# Minibinder mutations against a Streptomyces oxidoreductase

The target is a nitroreductase family deazaflavin-dependent oxidoreductase from an unclassified Streptomyces, possibly one domain of it. The binder is a helical protein of 91 residues.

Target sequence: MADTKRKPGTPGAFSRWMQKKMNDRMIRKVRNGKAQFMGMEVLLLNTVGKRSGQPRVTPVAWFGDGNDAWLSIASGGGTQHPDWYTNLMANPERATVELPGRGAVKIKPHRLDGAEREEAWKLISTLQPRIAKYQSKSEREYPIVKLTPQ

Starting binder: MSEEFRRFRALLSKVANDPEKYAGELDRAFRENPEYIDMLKEILGAEVYAEALEKLKGAGFSTAEALRVIAVTMHAALKQTFREAQGFDPD

Co-folded model of the target and the binder:
């Protein structure tokens, strides 16, 4: 059988391979104490997939409010909430976080509302001003989740 | 983040949006700015960079074509990861 080979394009198998390799590298860097990604502080959020039940590790930006907690905003995912938020809220008891130089820390997620959300929004949008522009273009109000160590 | 890194990312964004118009500019940038190759290696890691180059050259891409594919693919992967982590495009 003749092997008719075309040069790979940008999408497809090569892109998926590279995304996986870059995610694996980021996870390793956080575990080794290097938790900056493009000007953001990130943690690793460990969840189980809502549908698959399989473990998921997601680098997620976080913000501190001066308390023993991590704030994250579920702004990705277009018109739907990002998978990490959906997975987290579906099985919150299965969730942990990892920060530089720490093992897994069990957390309790709390989606903020009312005045508490308003204060978190002010903090986040001050530290990352572009988030306000993204929110203004979105029909979906981004959830803000407070992650508290248990 | 250095000014050179911001310029490199801006160029990658142009290439991603209009590859026919800007591919030559990216090729020239790699020839004239060896630090852009160092940036690829830093972002991807030297081992991933080398493996990506080997895969593309084994598939028949020239070195210049391979660097272009690597850079544009890396740019797209960074945008996807950044959007998942924070929910807006990086500048």
């Amino acid at each position: 059988m003749a092997d008719t080979k075309r040069k790979p394009g940008t999408p497809g198998a090569f892109s998926r391979w590279m995304q996986k390799k870059m995610n694996d590298r980021m996870i390793r860097k956080v575990r080794n104490g290097k938790a900056q990604f493009m000007g953001m502080e990130v943690l690793l959020l460990n969840t189980v997939g809502k549908r698959s039940g399989q473990p998921r590790v997601t680098p997620v930006a976080w913000f501190g409010d001066g308390n023993d907690a991590w704030l994250s905003i579920a702004s990705g995912g277009g018109t739907q909430h990002p998978d990490w938020y959906t997975n987290l809220m579906a099985n919150p008891e299965r969730a942990t976080v990892e920060l530089p130089g720490r093992g897994a820390v069990k957390i309790k997620p709390h989606r903020l509302d009312g005045a508490e959300r308003e204060e978190a929004w002010k903090l986040i949008s001050t530290l990352q001003p572009r988030i306000a522009k993204y929110q203004s273009k979105s029909e979906r109000e981004y959830p803000i989740v407070k992650l508290t160590p248990q | 983040m250095s000014e050179e890194f911001r310029r490199f990312r801006a160029l990658l964004s142009k290439v991603a949006n209009d590859p026919e118009k800007y591919a030559g500019e990216l090729d020239r940038a790699f020839r004239e700015n060896p630090e852009y190759i160092d940036m690829l290696k830093e972002i991807l890691g030297a081992e991933v960079y080398a493996e990506a180059l080997e895969k593309l050259k084994g598939a028949g891409f020239s070195t210049a074509e391979a660097l272009r594919v690597i850079a544009v693919t890396m740019h797209a992967a960074l945008k996807q990861t950044f959007r998942e982590a924070q929910g807006f495009d990086p500048d």

The site centers on a target helix carrying F14, W17, M18 and M22. It extends across a loop bearing F37, M38 and M40 to a strand around A61 and a patch running from Q128 to Y134.

All structures and mutation effects here are inferred from computed models, not measured. Mutations are always in the binder, and each variant is compared with its parent, the best design up to that point.

## A52L and F61Y

With A52L and F61Y, predicted binding worsens sharply. Leucine touches the same target rings as alanine, F14 and W17, while the new tyrosine reaches target R6 and the K7 backbone. The binder shifts, and its K55, L56 and V69 lose their contacts with those rings. Extra bulk at 52 may be wedging the surfaces apart.

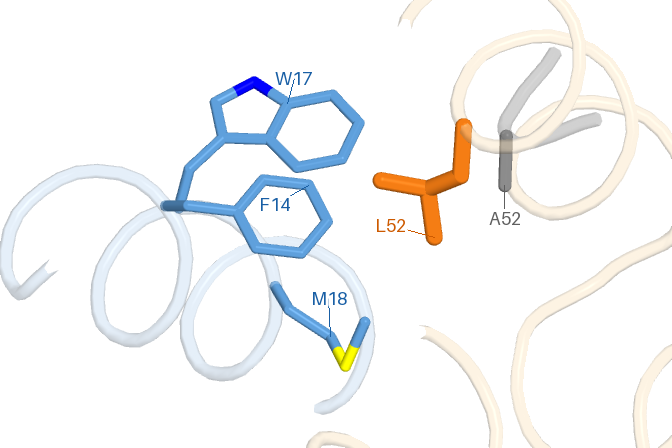
A52L beside target F14, W17 and M18, with the old side chain gray, the new one orange and target residues blue. In every panel, a dashed line is a polar contact in that particular model; some don't hold up in repeat predictions, and the text doesn't count them.

## E51Q and A52I

Predicted affinity after E51Q and A52I comes out lower. Isoleucine still meets target F14 and W17, but binder positions 51 and 55 both let go of W17. Crowding at 52 is again plausible, though the glutamine could share the blame.

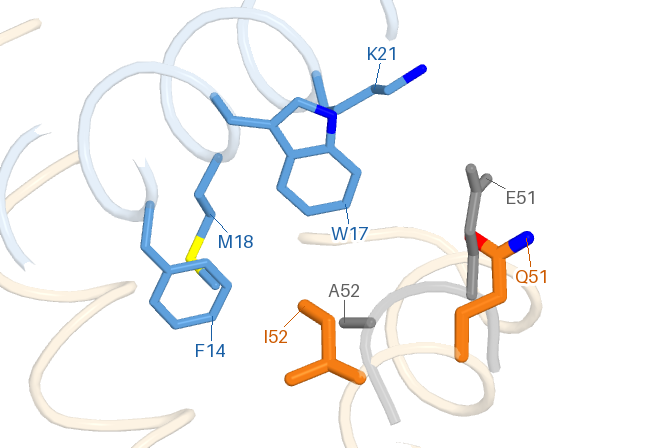
E51Q and A52I near target F14, W17, M18 and K21.

## L56H and Q86R

Compared with the parent, L56H with Q86R is modelled as about equivalent. Histidine takes over leucine's contact with target F14. Arginine keeps glutamine's contact with target M40 and its hydrogen bonds to S75 and Q128, but brings a positive charge near target R130. The parent stays.

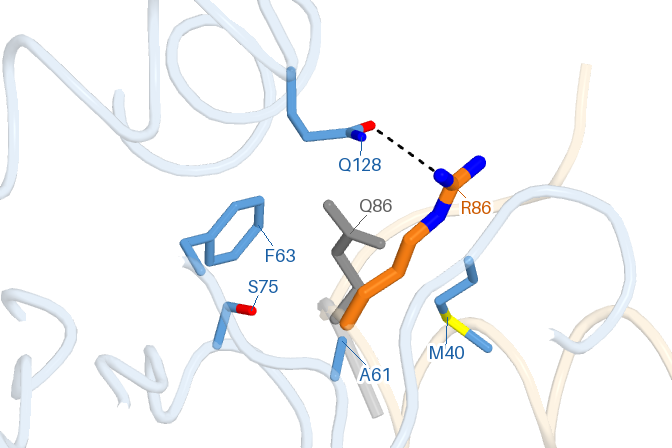
Q86R among target M40, A61, F63, S75 and Q128.

## A77P and F82H

The takeaway for A77P and F82H is that predicted binding deteriorates. Binder A77 lay against target Q19 and M22, whereas proline only grazes M22 and is liable to distort the helix. Histidine gives up phenylalanine's contacts with target F37, M38 and M40, and the binder moves. Either mutation could be responsible.

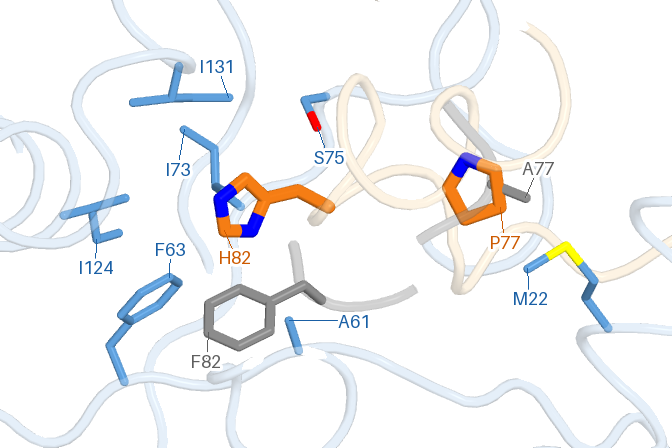
A77P and F82H, with the old binder overlaid on the new pose, near target M22, A61 and F63.

## V48I and F82Y

Against the parent, V48I with F82Y likely wins on binding. Position 48 keeps target K21 and trades W17 for R25, while tyrosine preserves the aromatic contact with target F37, M38 and M40. Binder E51 gains a salt bridge to target K21, and binder L44 a backbone hydrogen bond to R25. A closer fit along the target helix may explain the gain. Both mutations enter the parent.

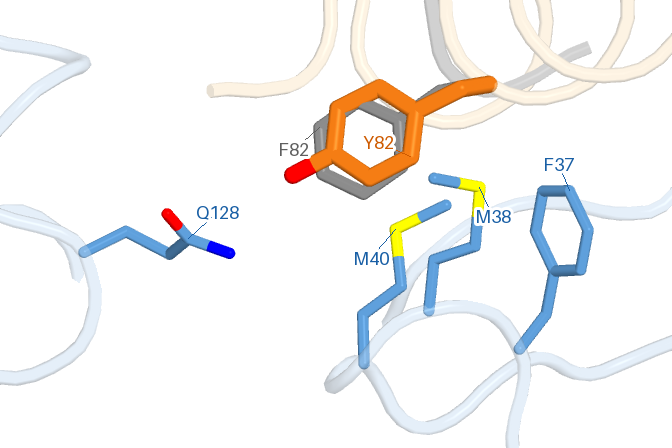
F82Y against target F37, M38, M40 and Q128.

## Q80R and Q86L

The predicted call on Q80R and Q86L is greatly enhanced binding. Arginine stays against target Q19, as glutamine did. At 86, glutamine touched target M40 and made a backbone hydrogen bond to S75, whereas leucine nestles against F37, M38 and M40 together. A nonpolar side chain suits that greasy cluster, although neither mutation is tested alone. Both carry forward.

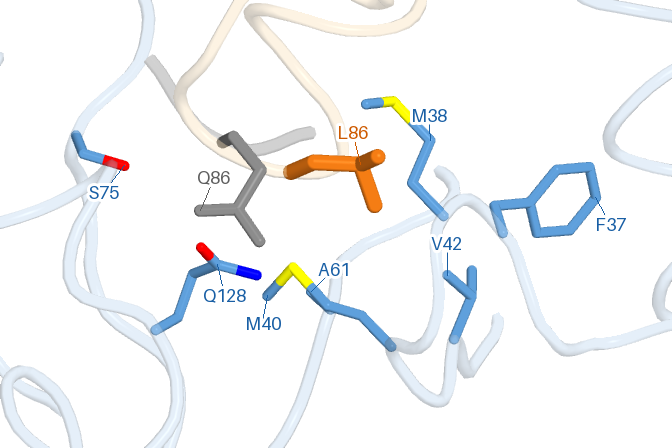
Q86L surrounded by target residues including F37, M38, M40 and A61.

## I43T and H75N

With I43T and H75N, predicted binding improves. Position 43 keeps its backbone hydrogen bond to target R25, and position 75 has no lasting contact before or after. Binder R9, M74 and L78 pick up target M38, M22 and F37 respectively, so the benefit may be indirect. This variant becomes the parent.

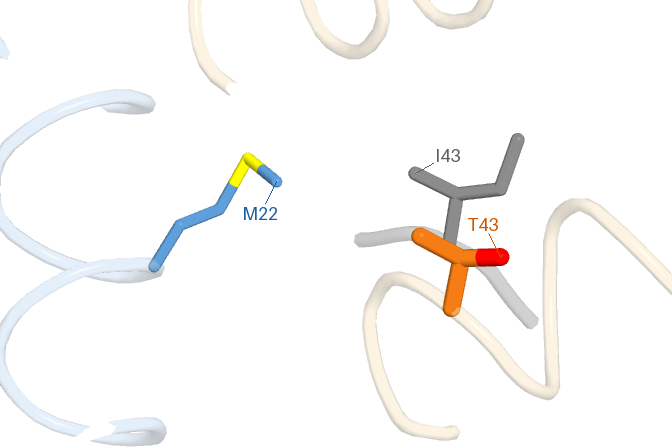
I43T near target M22.

## R9F and F61L

Computed affinity after R9F and F61L is much lower. Arginine rested on target M38, but phenylalanine finds no stable partner. Position 61, previously free of steady contact, merely brushes target P8. Binder L78 also loses M38, and A85 loses M40 and V60, suggesting a looser hold around the target's methionine loop.

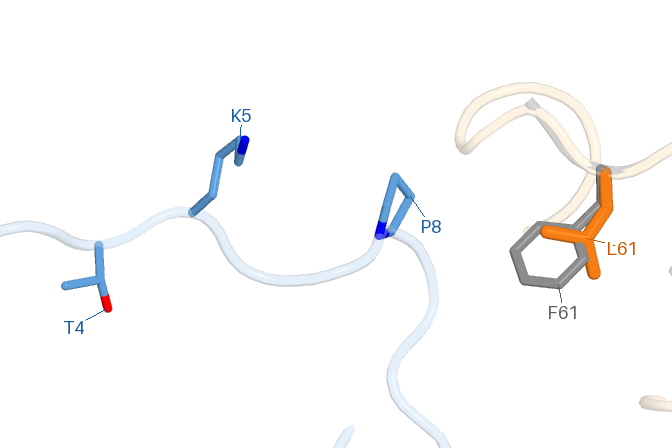
F61L near target T4, K5 and P8.

## F61I and A76S

F61I with A76S is predicted to be roughly equivalent to the parent, which is kept. Neither position touches the target consistently, before or after. This tolerance at 61 hints that R9F was the costlier half of the previous variant.

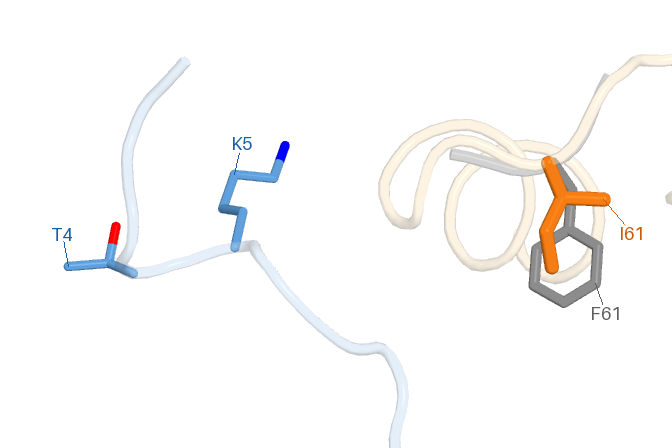
F61I near target T4 and K5.

## T81E and D89S

For T81E and D89S, modelled binding deteriorates badly. Threonine hydrogen-bonded to target Q19 and N23 while touching M26 and F37, and glutamate retains only F37. Serine drops position 89's backbone hydrogen bond to target R130. The spot at 81 probably suits a compact hydroxyl-bearing residue better than a long, charged one.

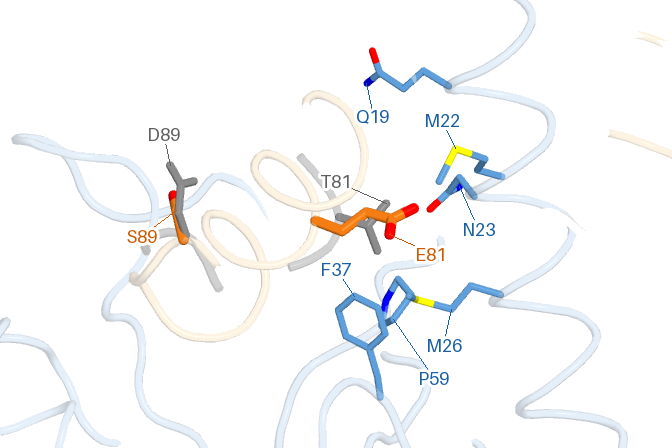
T81E and D89S, with target Q19, M22, N23, M26, F37 and P59.

## I48D and L56A

Against the parent, I48D with L56A likely loses by a wide margin. Isoleucine lay along target K21 and R25, and leucine against F14. The variant cannot be placed reliably, so its contacts are unknown. Aspartate might seem a match for two basic residues, but their long carbon stems also offer nonpolar packing, which both mutations probably sacrifice at their respective sites.

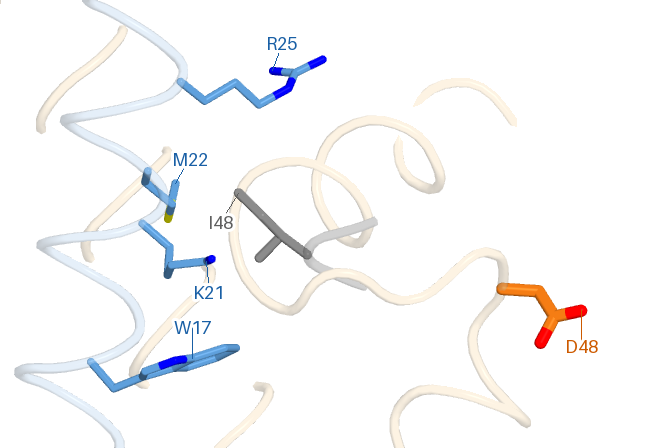
I48D overlaid on the parent's pose, beside target W17, K21, M22 and R25.

## P19M and I70V

The predicted call on P19M and I70V is greatly reduced binding. Binder P19 only skimmed target P8, and methionine makes no steady contact. Position 70 grazes target F14 and M18 either way. Binder L78 and T81 lose target F37, but the mutated residues' own contacts don't explain so large a drop.

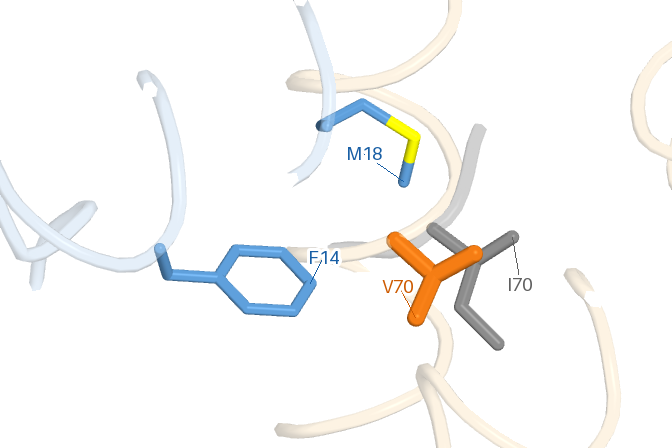
I70V near target F14 and M18.

## A85K and F88L

With A85K and F88L, predicted binding worsens severely. Lysine keeps the backbone hydrogen bond to target A61 but leaves M40 and V60 for N23, T58 and P59. Phenylalanine spanned target Q128, R130, I131 and Y134, whereas leucine reaches just M40 and Q128. The binder shifts, perhaps because 85 is now too large and 88 too small.

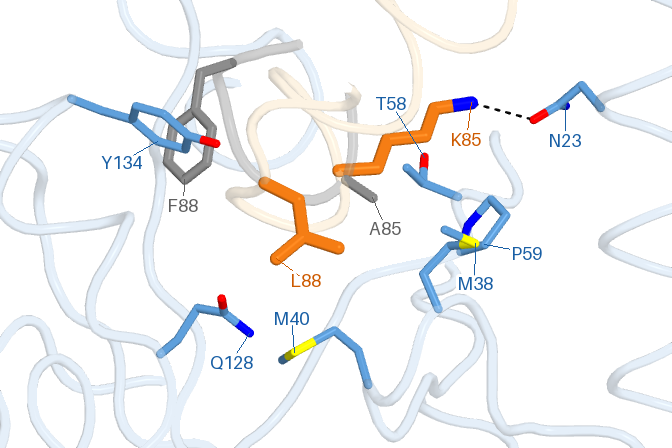
A85K and F88L among target N23, M38, M40, T58, P59, Q128 and Y134.

## A52L and L78I

Predicted affinity after A52L and L78I turns out far lower. Leucine at 52 adds target M18 to F14 and W17, yet binder I48 loses target R25 and the salt bridge from binder E51 breaks. Isoleucine at 78 keeps target M38 but releases M22 and F37. As in the earlier variants, enlarging 52 accompanies lost contacts nearby, which suggests crowding.

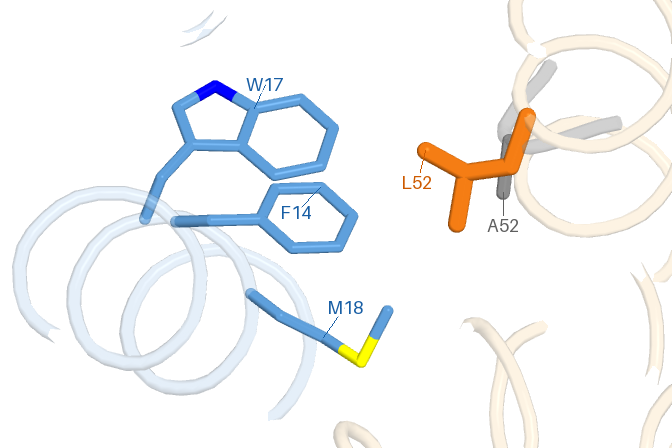
A52L against target F14, W17 and M18.

## L44S and K55Q

Relative to the parent, L44S with K55Q is modelled as much worse. Leucine covered target M18 and M22, while serine offers only a hydrogen bond to R25. Position 55 stays on target W17, so the lost hydrophobic contact at 44 seems the likelier cause.

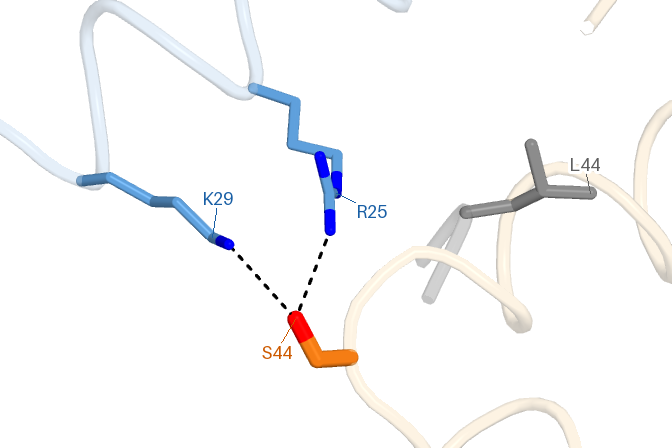
L44S, with the old binder overlaid on the new pose, near target R25 and K29.

## R9Q and E65Q

The takeaway for R9Q and E65Q is weaker predicted binding. Glutamine at 9 loses target M38, as phenylalanine did, and position 65 has no steady contact in either form. The binder shifts, and its L78 leaves target F37 and M38. Arginine's reach may help hold this side in place.

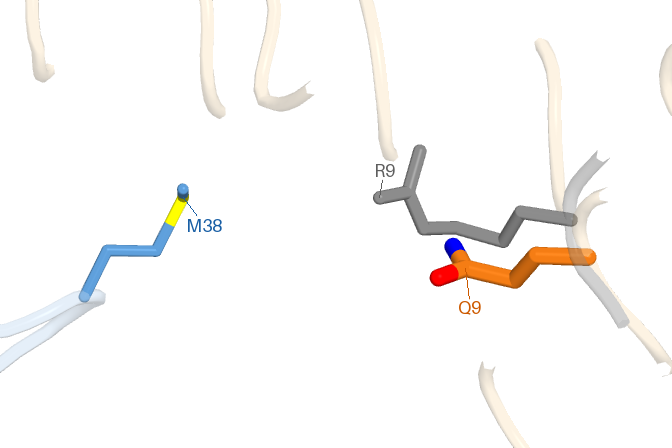
R9Q near target M38.

## I70Y and A85H

Against the parent, I70Y with A85H likely loses heavily. Tyrosine turns a glancing contact with target M18 into a real one. Histidine, however, touches only target T58, forfeiting alanine's packing on M40 and V60 and its backbone bond to A61. The pose moves, as it did with lysine, again suggesting little room at 85.

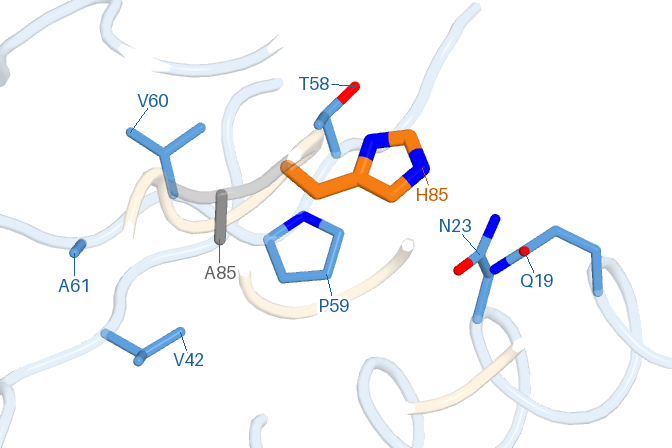
A85H among target residues including T58, P59, V60 and A61.

## I48V and L78K

The predicted call on I48V and L78K is little change in binding. Valine swaps target R25 for W17 and keeps K21. Lysine holds target M22 but drops F37 and M38. The binder shifts and its M74 and A77 gain target M18, which may compensate. The parent is retained.

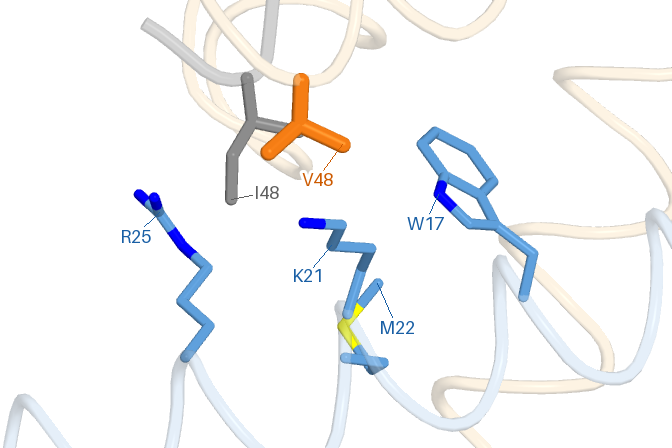
I48V beside target W17, K21, M22 and R25.

## The resulting design

The best design carries I43T, V48I, H75N, Q80R, F82Y and Q86L. It is predicted to bind far better than the start, with a confidently modelled interface.

Final binder: MSEEFRRFRALLSKVANDPEKYAGELDRAFRENPEYIDMLKETLGAEIYAEALEKLKGAGFSTAEALRVIAVTMNAALKRTYREALGFDPD

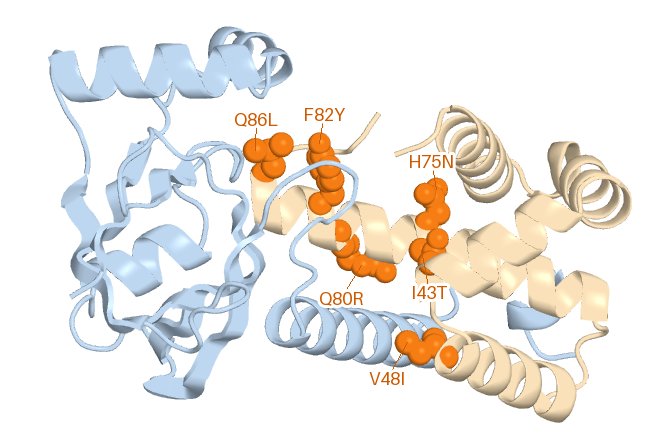
The final complex, with the target pale blue, the binder pale orange and the mutated side chains as orange spheres.

## What this target wants

Every mutation came with a partner, so individual preferences are inferences. Along the target helix, the predictions favor nonpolar packing: binder L44 on target M18 and M22, isoleucine or valine at 48 against K21, and a small alanine at 52 facing F14 and W17. Position 56 appears to need some bulk against F14, with leucine or histidine both tolerated.

Around target F37, M38 and M40, they favor an aromatic at binder 82, leucine at 86 and the long arginine at 9. Binder T81 supplies hydrogen bonds to target Q19 and N23, A85 lets the backbone pair with target A61, and F88 covers the patch from Q128 to Y134.

The models argue against enlarging 52 or 85, shrinking 44 or 88, putting acids at 48 or 81, and placing proline at 77. An added contact counts for little when it comes with a neighboring patch pulling away.